Engineer: The target is the HTH-type transcriptional regulator CymR.

Target sequence: MKLSTRAKYGLKALIDLGLYSEKEAVSLQSIAGRQNISVSYLEQLMALLKKAGLVKSVRGAAGGYFLGRPAEEISVGDILRVLEGGLEAATCPGTEGDGGCQGSDLCVARLVWKRINDSITDAVDTLMLSELIEESRRIHEK

Starting minibinder sequence: DEQEEENERQGQELFARMAAELAFGRLTTDELLEILEDAAREHPENDDVQFTALLMTVIVRKLAQ

Backbone model:
């Protein structure tokens, strides 16, 4: 099972933004520094997120980013689809349409990967960004 | 660098382990959470493990509802 680099960093950026943008816009440089993401890569991610309405930017000396909608209204599944075009929690090497399990519905490896993918997909479609922000905040209080 | 790649590998291994454990249903919610807490404690400076533990903790709790 694999979480893509874009998904990982996009989620990290949105969690960071949720933690720090309650009273003022958050700069790209501050997100990049806290999350150890290159500024150039973060710019690309933020452009995609802004186009989808998940973040909004503010110009000027006090400029930066806010969440585009309340974190309680943004599902993790929505974020993943914006960043990757779909959900991919696990990939069986032989499921790409010409894999080693071709012509067999009883391939055990394919059934395992499908079960894993279905479980994770169901969870992330009901999981909200606010829940990740709350867990991150809880860890920081320790 | 080489340390960054190893950190990422460890995070992916934790993710894959937890996804498999969820799919097979052999562990309780508390056992799953303990694995995640132990991994986070064993790798306090590994940002990939820390993020994976955060994400999977929330997923495990959501699925337990």
């Amino acid at each position: 099972m694999k979480l893509s680099t874009r998904a990982k960093y996009g989620l990290k950026a949105l969690i960071d933004l949720g933690l720090y943008s309650e009273k003022e816009a958050v700069s790209l440089q501050s997100i990049a520094g806290r999350q150890n993401i290159s500024v150039s890569y973060l710019e690309q991610l933020m452009a995609l997120l802004k186009k989808a309405g998940l973040v909004k930017s503010v110009r000027g000396a006090a400029g930066g980013y806010f969440l585009g909608r309340p974190a309680e209204e943004i599902s993790v599944g929505d974020i993943l689809r914006v960043l990757e075009g779909g959900l991919e929690a696990a990939t069986c090497p032989g499921t790409e349409g010409d894999g080693g399990c071709q012509g067999s519905d009883l391939c055990v490896a394919r059934l395992v990967w499908k079960r894993i993918n279905d479980s994770i997909t169901d969870a992330v479609d009901t999981l909200m960004l606010s829940e990740l922000i709350e867990e991150s905040r809880r860890i920081h209080e320790k | 660098d080489e340390q960054e790649e190893e950190n990422e590998r460890q995070g992916q291994e934790l993710f894959a382990r937890m996804a498999a454990e969820l799919a097979f249903g052999r562990l309780t919610t508390d056992e799953l959470l303990e694995i995640l807490e132990d991994a986070a404690r064993e790798h306090p400076e590994n940002d990939d493990v820390q993020f994976t533990a955060l994400l999977m903790t929330v997923i495990v709790r959501k699925l337990a509802q």

Analyst: All structures and binding effects here are computed predictions, not measurements.

Engineer: What does Leu55→Phe do in the binder's third helix?

Analyst: The modelled interaction gets stronger, and the mutation is kept. Leucine rests against the target's Leu132, while phenylalanine also reaches Leu3, Leu11 and Val76. The larger ring probably fills this hydrophobic pocket more completely.

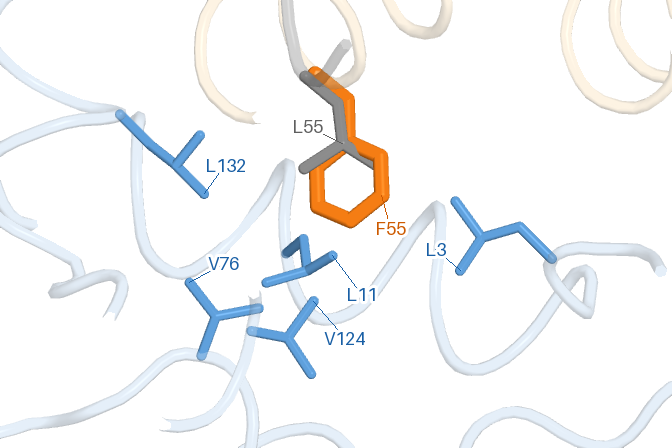
Binder Leu55→Phe, with the old side chain gray, the new one orange, and target Leu3, Leu11, Val76 and Leu132 blue. Here and below, any dashes link polar atoms that lie close in one sampled model; the description keeps to bonds found in a majority of the models.

Engineer: And Arg61→Pro, further along that helix?

Analyst: It is predicted to destabilize the complex, so arginine stays. The salt bridge to target Glu135 disappears, and proline makes no lasting contact. Proline may also distort the helix, which would fit the neighbouring binder Lys62 losing its hydrogen bond to the backbone of target Thr126.

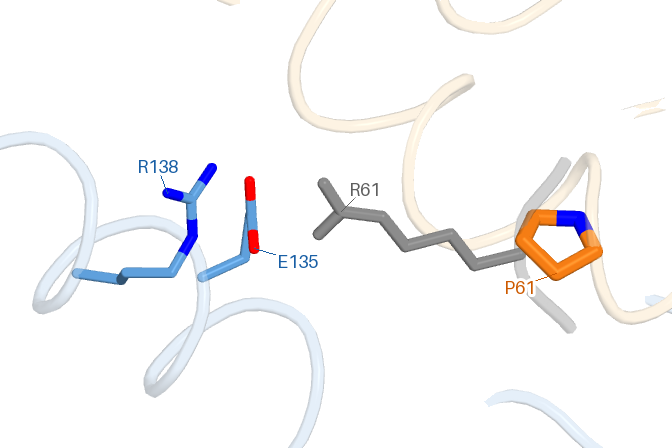
Binder Arg61→Pro beside target Glu135 and Arg138.

Engineer: How does Ala23→Ile fare in the first helix?

Analyst: The modelled interaction is weaker than in the best design so far, and alanine remains. Both side chains touch target Ile116, so the contacts don't explain the loss. A branched side chain may simply fit less comfortably here.

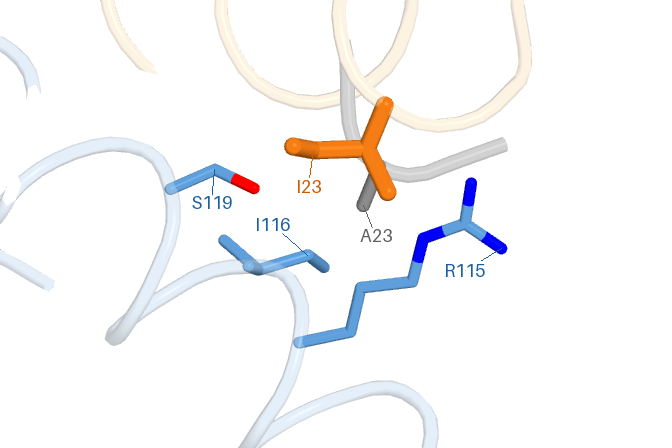
Binder Ala23→Ile near target Arg115, Ile116 and Ser119.

Engineer: What about Val58→Trp in the third helix?

Analyst: This mutant is dropped because the modelled interaction weakens. Valine nestles among target Leu127, Glu131, Leu132 and Glu135, whereas tryptophan holds only Leu132. Binder Leu54 also loses touch with target Glu135 and Ser136, suggesting that the bulky ring pushes the helix away.

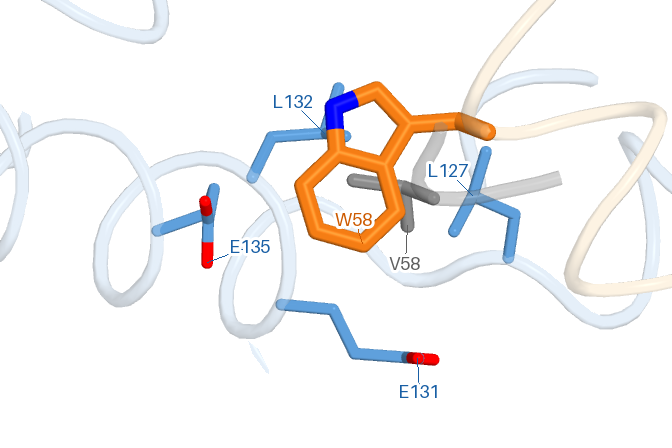
Binder Val58→Trp with target Leu127, Glu131, Leu132 and Glu135.

Engineer: And Val58→His at the same position?

Analyst: It is predicted to destabilize the complex severely, so valine stays. No reliable bound arrangement emerges to compare with valine's packing. Histidine is smaller than tryptophan, so size cannot be the whole reason; burying a polar ring against the target's leucines may add a penalty.

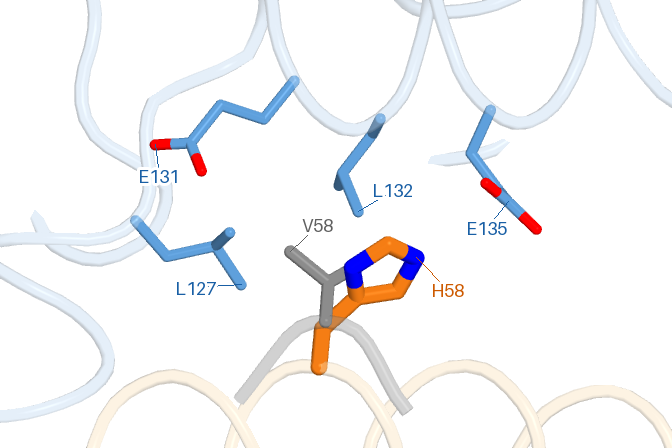
Binder Val58→His with target Leu127, Glu131, Leu132 and Glu135.

Engineer: What happens with Lys62→His, near the end of that helix?

Analyst: The modelled interaction strengthens, and His62 is carried forward. Lysine forms a salt bridge with target Glu131 and a hydrogen bond to the backbone of Thr126. Histidine hydrogen-bonds to both residues and lies against target Thr126 and Leu127. A compact ring that both packs and bonds seems to suit this partly polar patch better than a flexible charged chain.

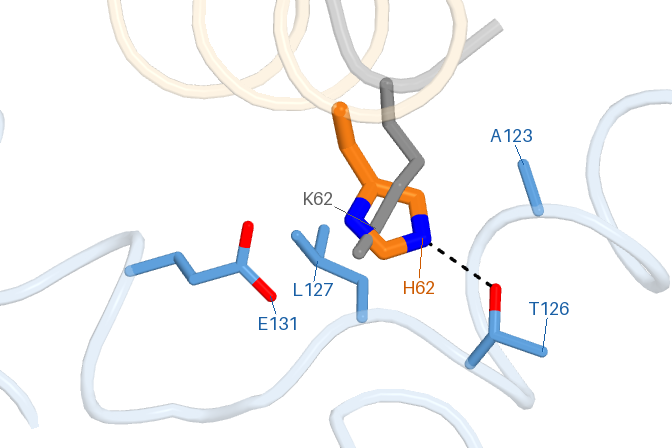
Binder Lys62→His beside target Thr126, Leu127 and Glu131.

Engineer: How about Phe51→Lys, earlier in the same helix?

Analyst: The modelled interaction gets far weaker, and phenylalanine is retained. Its ring sits against target Leu3, Leu11, Lys8 and Lys12, while the mutant cannot be placed with confidence. Lysine probably sacrifices hydrophobic packing and brings a positive charge to an already positive patch.

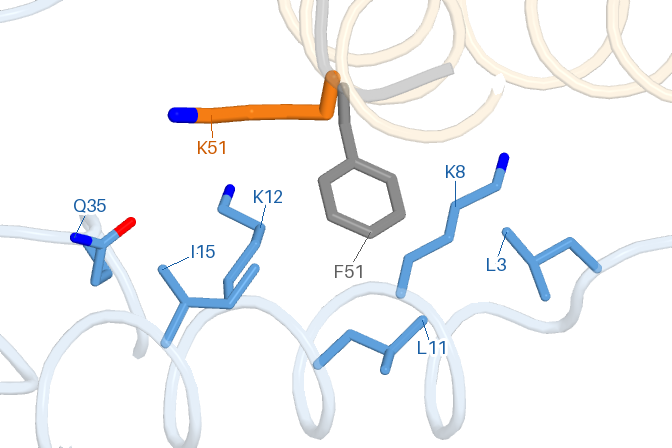
Binder Phe51→Lys among target Leu3, Lys8, Leu11 and Lys12.

Engineer: What does Glu8→Asp do in the binder's first helix?

Analyst: Predicted stability is about the same, so glutamate stays. It only grazes the target's Lys8, whereas aspartate forms a salt bridge with it. An exposed ion pair may gain little because water competes for both charges.

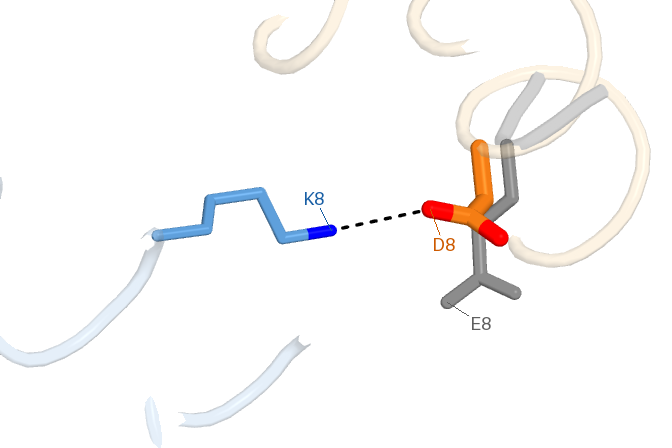
Binder Glu8→Asp next to target Lys8.

Engineer: What if Phe51→Val, Thr57→Asp and Arg61→Tyr come together in the third helix?

Analyst: They are predicted to destabilize the complex greatly, and none is kept. There is no trustworthy bound model, so any reason is tentative. Valine may underfill the ring's site by target Leu3 and Leu11. Aspartate puts a negative charge where threonine brushes target Glu135, and tyrosine cannot replace arginine's salt bridge to that residue. Their separate effects are unknown.

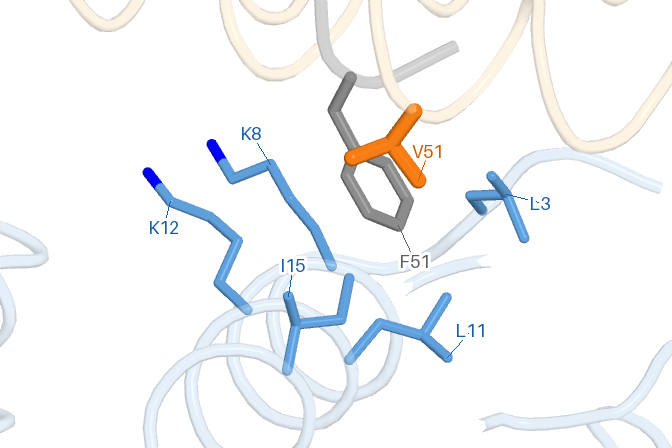
Binder Phe51→Val among target Leu3, Lys8, Leu11, Lys12 and Ile15.

Engineer: And Phe15→Trp and Leu22→Ala in the first helix, with Asp47→Glu in the third?

Analyst: The modelled interaction becomes much weaker, so the set is discarded. Phe15 touches target Met1, Lys2, Leu3 and Leu87, but tryptophan keeps only Met1, adding a hydrogen bond to its backbone. Ala22 loses leucine's light touch on target Ile120, while Glu47 turns a marginal contact with target Lys12 into a salt bridge. Binder Gln12, Ala19 and Ala23 also lose contacts, so the first helix may sit less well, though no single mutation can be blamed.

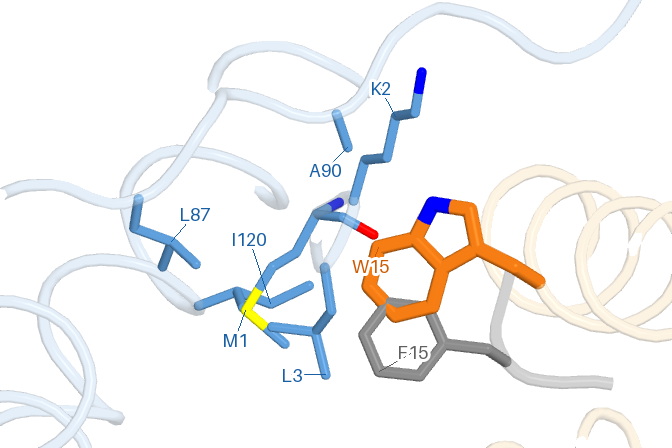
Binder Phe15→Trp near target Met1, Lys2, Leu3 and Leu87.

Engineer: Back in the third helix, what about Val58→Ala?

Analyst: That is predicted to stabilize the complex, and it joins the best design so far. Alanine only skims target Leu127, Glu131, Leu132 and Glu135, which valine presses against. However, binder Thr57 now packs against target Glu135, and binder His62 against target Glu131. A small side chain may let the helix settle closer, consistent with the losses for tryptophan and histidine.

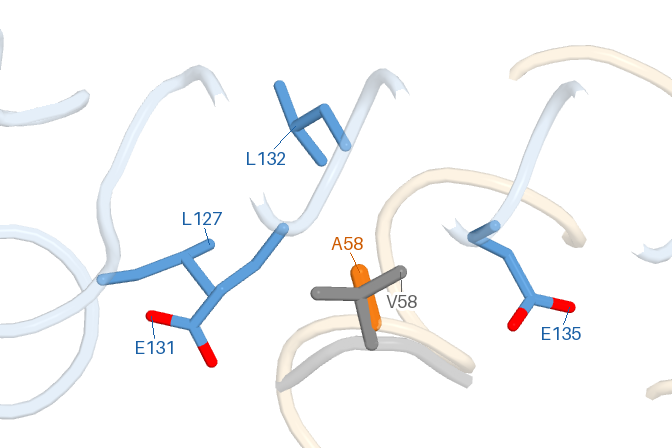
Binder Val58→Ala with target Leu127, Glu131, Leu132 and Glu135.

Engineer: How does Glu4→Ala fare, early in the first helix?

Analyst: The modelled interaction is essentially unchanged, and the mutation is not adopted. Neither side chain makes a persistent contact with the target.

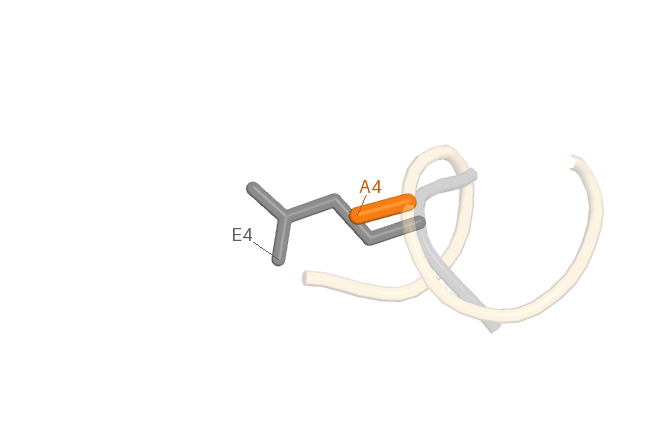
Binder Glu4→Ala, with no target residue close enough to draw.

Engineer: And Leu54→Phe in the third helix?

Analyst: Predicted stability holds about level, so leucine stays. Phenylalanine keeps the contacts with target Glu135, Ser136 and Ile139 and adds Ile15 and Leu132. The site appears to have room for a ring, but the contacts don't explain why the extra packing brings no gain.

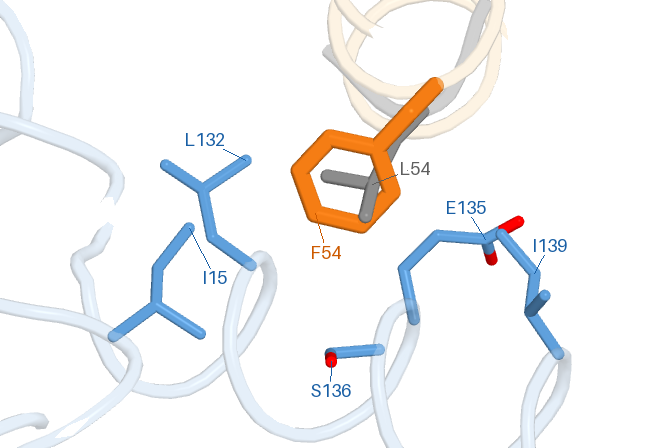
Binder Leu54→Phe among target Ile15, Leu132, Glu135, Ser136 and Ile139.

Engineer: What does Ala19→Phe do in the first helix?

Analyst: It weakens the modelled interaction and is left out. The ring keeps alanine's contact with target Ile120 and reaches Met1, but binder Phe24 comes away from target Val112 and Ile116. The added bulk may lift the end of the helix.

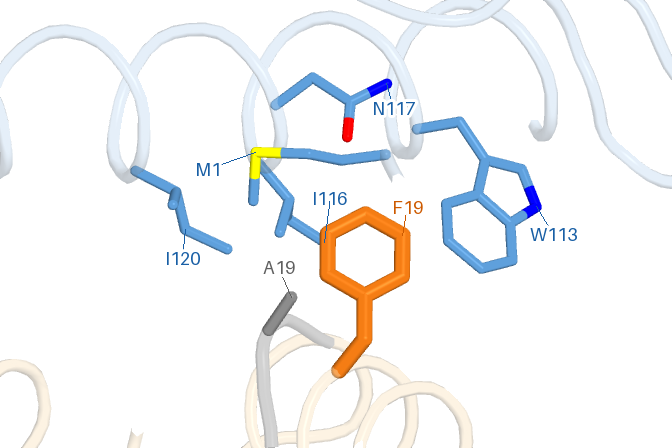
Binder Ala19→Phe near target Met1, Ile116 and Ile120.

Engineer: What about Asp1→Ser at the binder's tip, with Gln12→Asp and Leu22→Ile in the first helix?

Analyst: Together they are predicted to stabilize the complex, and all are kept. Asp12 retains glutamine's packing against target Lys2 and adds a salt bridge to it. Ile22 settles onto target Ile120, which leucine only brushes, while position 1 has no steady contact either way. Binder Glu8 also gains a salt bridge to target Lys8, and binder Phe51 reaches target Ile15. Charge pairing and closer packing may both help, but their shares cannot be separated.

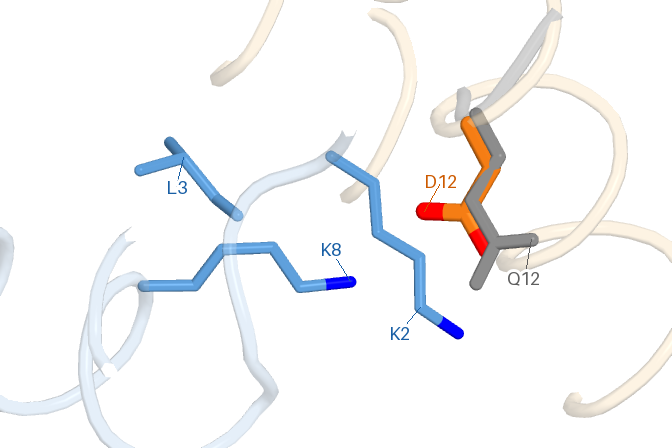
Binder Gln12→Asp beside target Lys2, Leu3 and Lys8.

Engineer: And Asp12→Tyr and Ala23→Trp in the first helix, with Asp48→Gln in the third?

Analyst: The modelled interaction gets weaker, so the best design so far stands. Tyr12 trades the salt bridge with target Lys2 for packing and a backbone hydrogen bond at Met1. Gln48 touches target Lys8 but cannot pair with its charge as aspartate does. Trp23 still meets target Arg115 and Ile116, but without the hydrogen bond from alanine's backbone to Arg115. Any of these losses could contribute.

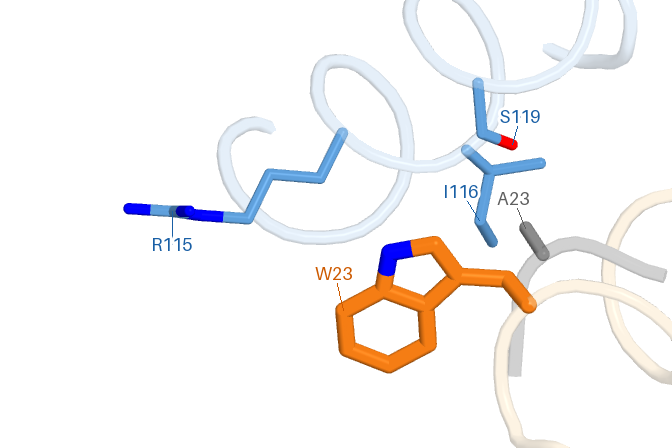
Binder Ala23→Trp near target Arg115, Ile116 and Ser119.

Engineer: Which design comes out best overall?

Analyst: The one carrying Asp1→Ser, Gln12→Asp, Leu22→Ile, Leu55→Phe, Val58→Ala and Lys62→His. Its modelled interaction is far stronger than the starting design's, and its interface is predicted with confidence.

Final sequence: SEQEEENERQGDELFARMAAEIAFGRLTTDELLEILEDAAREHPENDDVQFTALFMTAIVRHLAQ

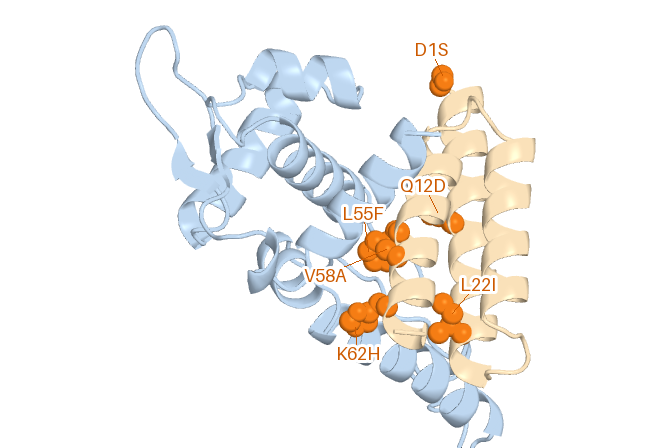
The whole final complex, with the target pale blue, the binder pale orange, and side chains that differ from the start as orange spheres.

Engineer: So what does this target want from a binder?

Analyst: The predictions favor an aromatic core, with binder Phe15, Phe51 and Phe55 gathered around target Leu3, and Phe55 extending to target Val76, Val124 and Leu132. Further hydrophobic contacts flank it: binder Ile22 on target Ile120, binder Phe24 on target Val112 and Ile116, and leucine or phenylalanine at binder position 54 against target Ile139.

Around that core, they favor complementary polar groups. Binder Glu8 and Asp48 pair with target Lys8, and binder Asp12 with target Lys2, although the evidence for both aspartates comes from combined mutations. Binder Arg61 pairs with target Glu135, and binder His62 hydrogen-bonds to target Thr126 and Glu131.

They also favor alanine at binder positions 19, 23 and 58, where the helices seem to need a close approach. They argue against bulk at those sites, lysine in place of Phe51, and proline at position 61.